# Designing a nanobody against YjcQ

The target was the YjcQ protein from Bacillota.

Target sequence: MNDNFKCIYKILRTLEKAMDCPEFDLAQIDHNTLEISKERWARYLEMMADIGYIKGIRVYEDVTGGTVVDNQGIRITLKGLEYLSENTIMQRMYKTAKGIKEITPGL

Starting nanobody, numbered sequentially along the chain: EVQLVESGGGQVETGGSLRLSCQASGSTDSIIFEAWFRQRPGKEREFVATIYIKTGKITYGSSVKGRFTISRDNAKSTVYLQMNSLKPEDTAVYYCYAADFFDDSWGQGTQVTVSS

Predicted structure:
Amino acid sequence: MNDNFKCIYKILRTLEKAMDCPEFDLAQIDHNTLEISKERWARYLEMMADIGYIKGIRVYEDVTGGTVVDNQGIRITLKGLEYLSENTIMQRMYKTAKGIKEITPGL
Amino acid sequence: EVQLVESGGGQVETGGSLRLSCQASGSTDSIIFEAWFRQRPGKEREFVATIYIKTGKITYGSSVKGRFTISRDNAKSTVYLQMNSLKPEDTAVYYCYAADFFDDSWGQGTQVTVSS
């Protein structure tokens, strides 16, 4: 199992669930909550923003060389929603992580 | 999975107060945020208030800000909505909502009726 896509899925699902709520709290999906390094977390956000899965964030280095994640109103895009709706592999991982066993005739 | 049960709805006169409760049970440790929504007669469901569990950050819908207060008793896994200065336009079914990384849950709703 690739932990990269598990983290990406968690970020996108959380943003999707919060779509009806204003002022999403980025701390709910920060590197401590996801149990990953700050650098890895910042790279996930940057990659997702670059391909258009999310918007409202900016990633840069400050004058000390430290990585900064600037939250300008992080939100999921339609392309991010399409990813969530079409990713059956991630749906199976998601069900396994919850301990739900899928019983499907013909598999 | 999380189950949500609302209580505290009822009828009250304009200017009155009510306190709604939402008891969460099941895998409550995984909850990321909880919220209240409402559906007024003939309207779509609308946002009322959210509490984010990790930081305690709270947000309100513009129509209820200053009148409603959301809070949470973490030990009881119970979220509350204190509704003050109630108006007839607050008449609605109020729904409790909880989400984790993977799934979400809705309560069955509790009716609040504010009479003139």
């Amino acid at each position: 199992m690739n932990d990269n896509f598990k983290c990406i899925y968690k970020i996108l699902r959380t943003l999707e669930k919060a779509m009806d709520c204003p002022e999403f709290d980025l701390a709910q999906i920060d590197h401590n909550t996801l149990e990953i390094s700050k650098e890895r977390w910042a790279r996930y956000l940057e990659m997702m923003a670059d391909i258009g899965y999310i918007k409202g964030i900016r990633v840069y280095e400050d004058v000390t060389g430290g990585t900064v994640v600037d939250n300008q109103g992080i939100r999921i895009t339609l392309k991010g929603l399409e990813y969530l709706s079409e990713n059956t592999i991630m749906q199976r991982m998601y069900k396994t992580a919850k301990g739900i066993k899928e019983i499907t005739p013909g598999l | 999975e999380v189950q949500l049960v609302e209580s505290g709805g009822g009828q009250v006169e304009t200017g009155g107060s009510l306190r709604l409760s939402c008891q969460a049970s099941g895998s409550t440790d995984s909850i990321i945020f909880e919220a209240w929504f409402r559906q007024r007669p003939g309207k779509e469901r609308e946002f009322v208030a959210t509490i984010y569990i990790k930081t305690g950050k709270i947000t309100y819908g513009s129509s209820v800000k200053g009148r409603f207060t959301i809070s949470r008793d973490n030990a009881k896994s119970t979220v509350y909505l204190q509704m003050n200065s109630l108006k007839p336009e607050d008449t609605a079914v109020y729904y409790c909502y909880a989400a984790d990384f993977f799934d979400d849950s809705w309560g069955q709703g509790t009716q609040v009726t504010v009479s003139s």

All structures and binding effects described here were computed rather than measured.

## 1. D104→W

Against the starting design, D104→W in CDR3 likely lost heavily on binding. The aspartate had only grazed target K17, yet with tryptophan the nanobody could not be placed reliably. Exchanging a negative charge for a bulky ring may have been costly beside a lysine.

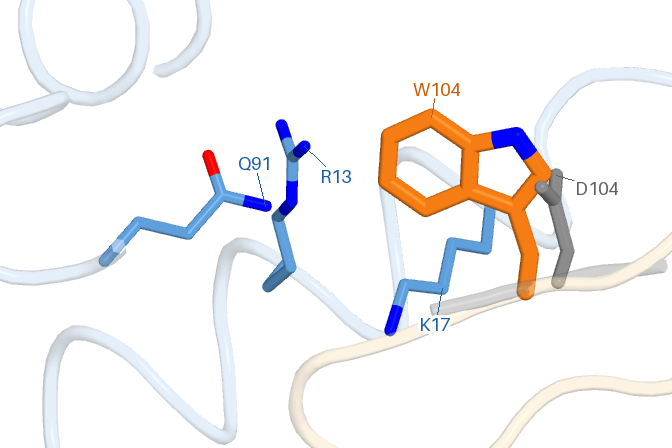
D104→W near target R13, K17 and Q91, with the old side chain gray, the new one orange and target residues blue. Dashes in these pictures mark polar contacts in a single prediction; the description keeps to bonds found in a majority of the models.

## 2. T50→V

Under T50→V in CDR2, predicted binding was better. Threonine had scarcely reached target C21, whereas valine packed against it. Replacing a hydroxyl with a methyl probably suited the nonpolar cysteine. Elsewhere, binder K54 gained a hydrogen bond to the target's A27 backbone, and binder D103 lost its salt bridge to target K98. This variant became the current lead.

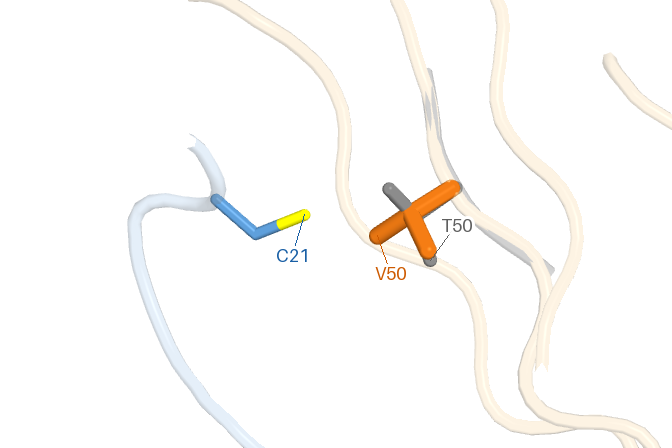
T50→V beside target C21.

## 3. D103→N

D103→N in CDR3 was predicted to be roughly affinity-neutral. The aspartate had brushed target K17 and K98, while asparagine hydrogen-bonded to target K95. That bond brought no evident benefit, and the mutation was dropped.

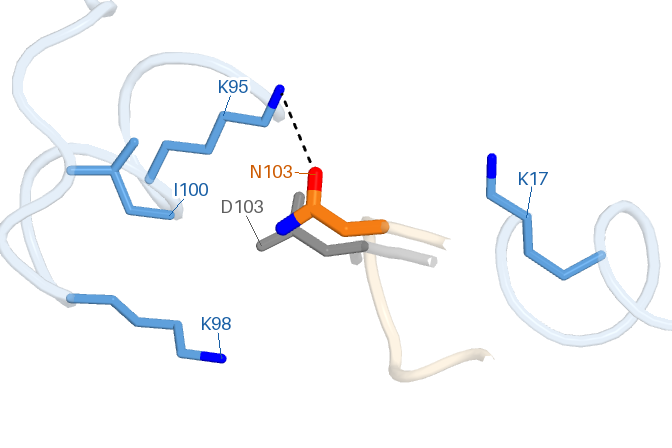
D103→N with target K17, K95, K98 and I100.

## 4. V50→P and I53→V

With V50→P and I53→V in CDR2, affinity was estimated to be far below the current lead's. V50 had rested on target C21 and I53 had skimmed target Q28, but the variant had no dependable binding mode. Proline may have distorted the backbone, although its effect was not isolated.

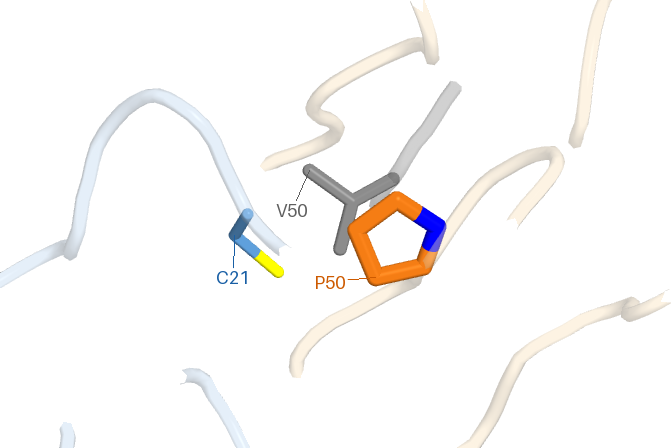
V50→P beside target C21.

## 5. Y52→M and F102→H

Against the current lead, Y52→M in CDR2 with F102→H in CDR3 likely lost badly on binding. Y52 had hydrogen-bonded to the target's E23 backbone and lain against its F24, D25 and Q28. F102 had contacted target Y9, K10 and Y94, with a backbone hydrogen bond to target R13. No convincing complex remained, and either mutation could have been responsible.

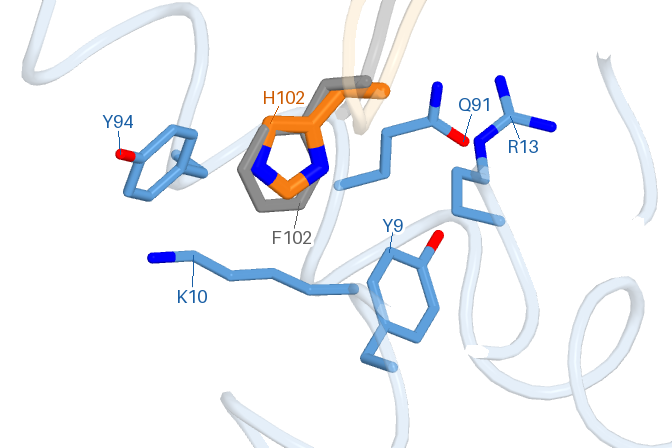
F102→H overlaid on the earlier pose, near target Y9, K10, R13 and Y94.

## 6. Y52→H and F102→Y

Under Y52→H and F102→Y, modelled binding was much worse. Both positions stayed aromatic, but the nanobody's placement became uncertain. At one or both sites, ring size or polarity apparently mattered too.

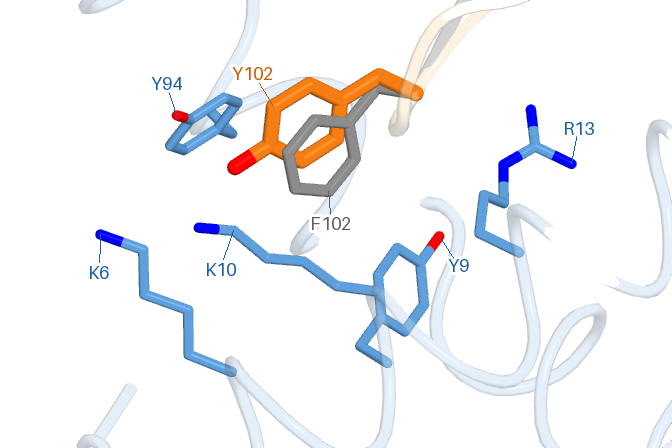
F102→Y overlaid on the earlier pose, near target K6, Y9, K10, R13 and Y94.

## 7. I53→S

The prediction for I53→S was essentially affinity-neutral. Both side chains made only glancing contact with target Q28. Binder T55 gained packing against target D25, while binder K54 and Y97 lost hydrogen bonds to the backbones of target A27 and K17, respectively. These changes may have offset each other, and the current lead stood.

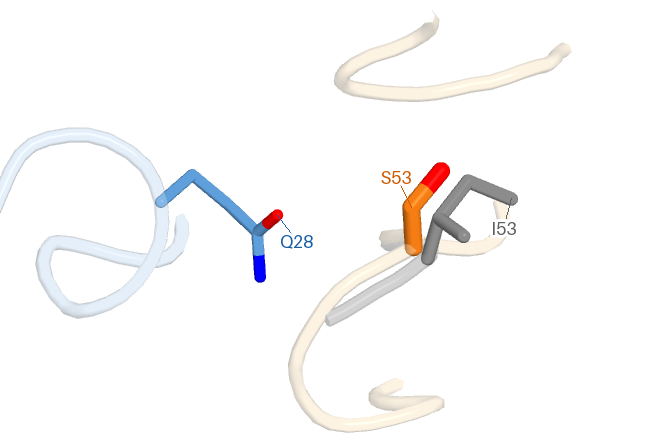
I53→S beside target Q28.

## 8. T59→V and D103→S

With T59→V in CDR2 and D103→S in CDR3, estimated affinity exceeded the current lead's. Valine gave up threonine's hydrogen bond to target E23 but extended its packing to target P22, a plausible nonpolar partner. S103 merely brushed target K17. Binder Y52 and T55 also gained packing against target E23 and D25, respectively. Both mutations were carried forward, their separate contributions unknown.

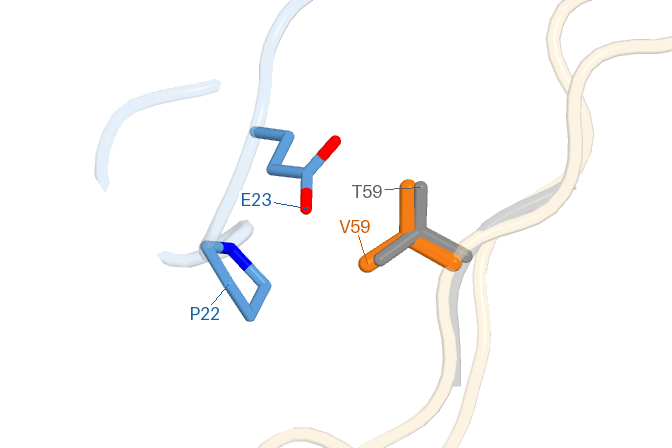
T59→V beside target P22 and E23.

## 9. I32→V and Y52→F

Against the current lead, I32→V in CDR1 with Y52→F likely lost on binding. The shorter valine kept contact with target Q28 but no longer reached T14. Phenylalanine still lay against target F24, D25 and Q28, but lost both the hydrogen bond and the packing at target E23. This suggested a role for tyrosine's hydroxyl, though the loss at position 32 could also have contributed.

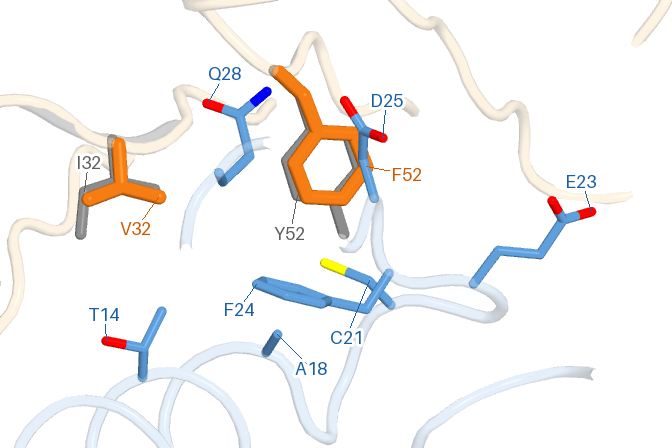
Y52→F and I32→V with target T14, E23, F24, D25 and Q28.

## 10. Y52→P and D100→S

Under Y52→P and the CDR3 mutation D100→S, computed binding was far worse. The new contacts could not be assigned reliably. D100 had only grazed target K17, so losing the tyrosine's extensive contacts seemed the likelier cause, though the pair was not separated.

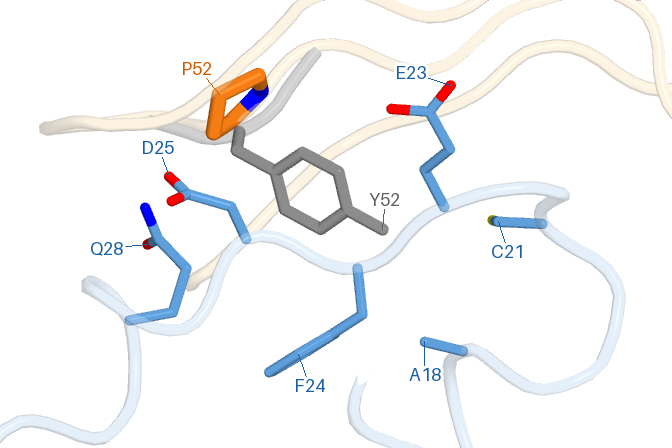
Y52→P overlaid on the earlier pose, near target E23, F24, D25 and Q28.

## 11. Y52→I

Y52→I alone was predicted to be strongly affinity-reducing. No well-defined complex emerged. Branched, nonpolar isoleucine could not hydrogen-bond to the target's E23 backbone, and probably could not replace a flat ring against its F24, D25 and Q28.

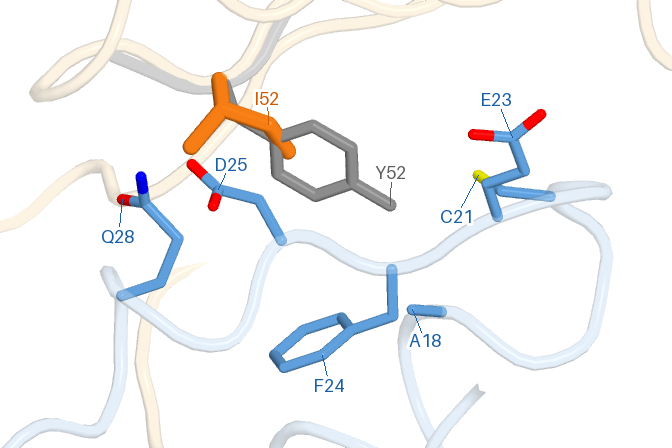
Y52→I overlaid on the earlier pose, near target E23, F24, D25 and Q28.

## 12. I32→W

The I32→W variant's affinity was estimated to be much lower than the current lead's. Isoleucine had contacted target T14 and Q28, whereas tryptophan kept only T14. Binder S103 gained a backbone hydrogen bond to target K17, but binder K54 lost one to target Q28, and binder F101 lost its packing against target L34. The large ring may have pushed neighbouring loops out of position.

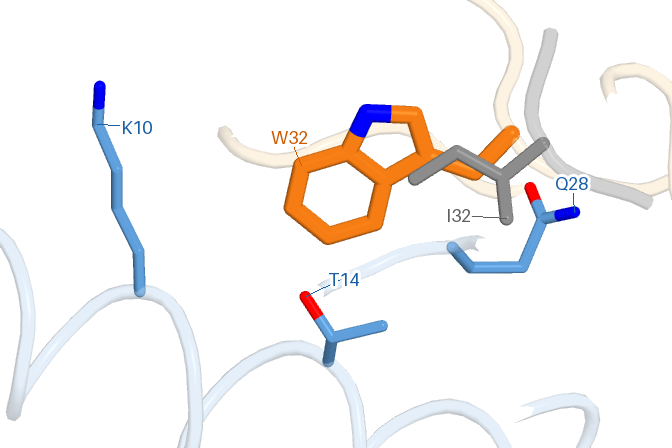
I32→W with target K10, T14 and Q28.

## 13. F33→D and S103→Y

Against the current lead, F33→D in CDR1 with S103→Y likely lost on binding by a wide margin. F33 had packed against target K17 and A18, and S103 had lightly touched K17. The variant could not be positioned with confidence, perhaps because of lost nonpolar packing at 33, added bulk at 103, or both.

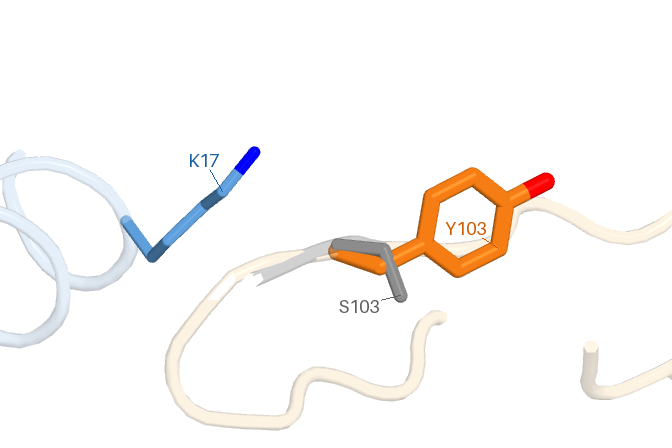
S103→Y overlaid on the earlier pose, near target K17.

## 14. Y52→I and K54→R

Under Y52→I and K54→R in CDR2, binding was expected to be far worse. K54 had formed a salt bridge with target D30 and hydrogen bonds with target A27, Q28 and T33. The variant gave no trustworthy arrangement. Since Y52→I alone had done the same, little could be learned about arginine beyond its failure to compensate.

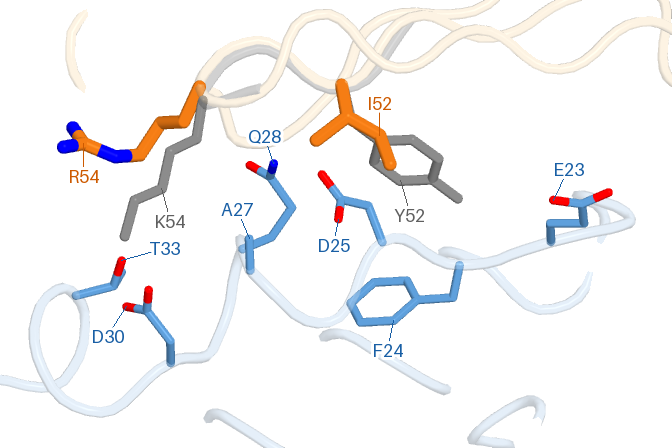
Y52→I and K54→R overlaid on the earlier pose, near target E23, F24, D25, A27, Q28, D30 and T33.

## 15. A99→V

A99→V in CDR3 was predicted to be affinity-enhancing. Both residues packed against target K17, but with valine, binder D100 and F101 gained backbone hydrogen bonds to target R13, and binder K54 gained packing against target A27. The branched side chain may have settled CDR3 against the target helix. This variant became the current lead.

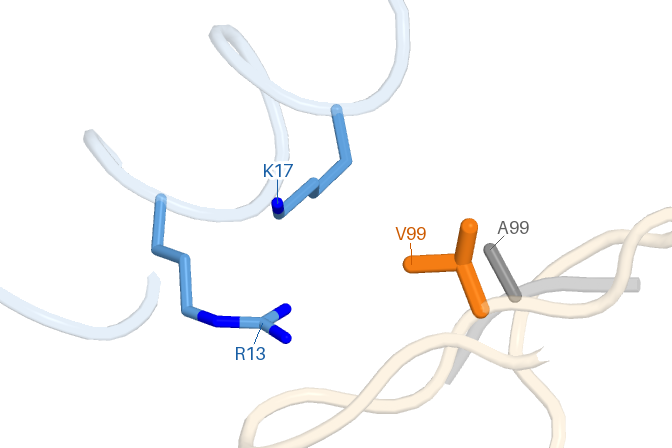
A99→V with target R13 and K17.

## 16. I32→N and I53→S

With I32→N and I53→S, affinity was estimated to be higher than the current lead's. N32 kept only faint contact with target T14 and Q28, while S53 hydrogen-bonded to Q28, which I53 had hardly reached. Binder K54 traded its salt bridge to target D30 and hydrogen bond to target T33 for packing against Q28 and T33, and binder K57 gained packing against target E23. Because I53→S had been neutral earlier, the benefit could have come from N32, the pairing or the changed background. Both mutations were kept.

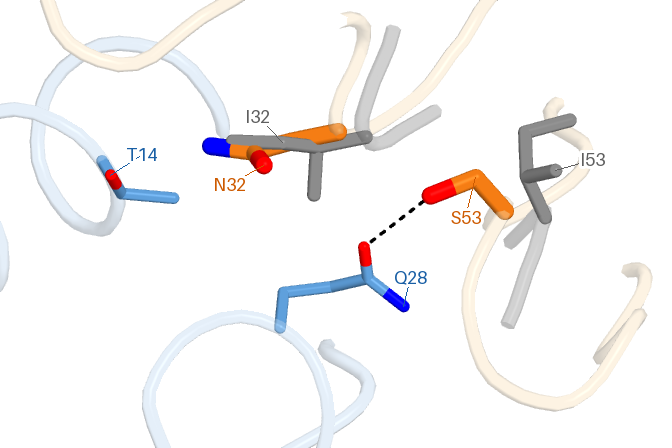
I32→N and I53→S with target T14 and Q28.

## 17. Y52→D

Against the current lead, Y52→D likely lost heavily on binding. No reliable complex was obtained. Aspartate may have been repelled by target E23 and D25, but neutral isoleucine had also fared badly, so loss of tyrosine's packing and hydrogen bond was the more general explanation.

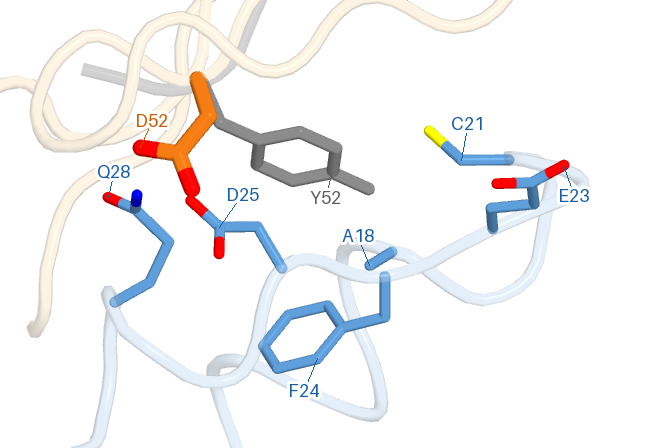
Y52→D overlaid on the earlier pose, near target E23, F24, D25 and Q28.

## What the predictions favored

The best design came from trial 16 and was predicted to bind far better than the start. It carried I32→N, T50→V, I53→S, T59→V, A99→V and D103→S.

Final sequence: EVQLVESGGGQVETGGSLRLSCQASGSTDSINFEAWFRQRPGKEREFVAVIYSKTGKIVYGSSVKGRFTISRDNAKSTVYLQMNSLKPEDTAVYYCYAVDFFSDSWGQGTQVTVSS

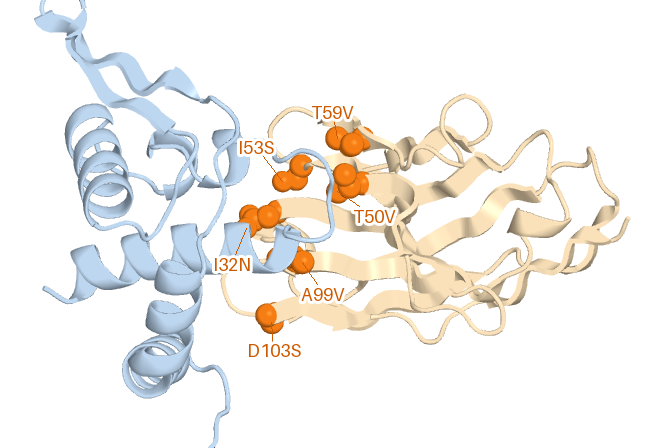
The final complex, with the target pale blue, the binder pale orange and side chains that differ from the start as orange spheres.

Along the target's D20–D25 loop, the predictions favored close packing from binder F37, F47, V50 and V59, with polar contacts from T55 and K57. Binder Y52 supplied both a ring and a hydroxyl, and every variant replacing it fared worse. Nearby, the small polar S53 of the binder hydrogen-bonded to target Q28.

Along the target's K10–A18 helical stretch, the favored binder offered aromatic F33, F101 and F102, a compact valine at 99, and CDR3 backbone hydrogen bonds to target R13. Its acidic D104 formed salt bridges with target R13 and K17.

The predictions argued against replacing binder Y52 or placing tryptophan at 32 or 104. Proline at 50, aspartate at 33, tyrosine at 103 and substitutions at 102 were also suspect, though tested only in pairs. Overall, they favored modest adjustments around an intact set of aromatic contacts.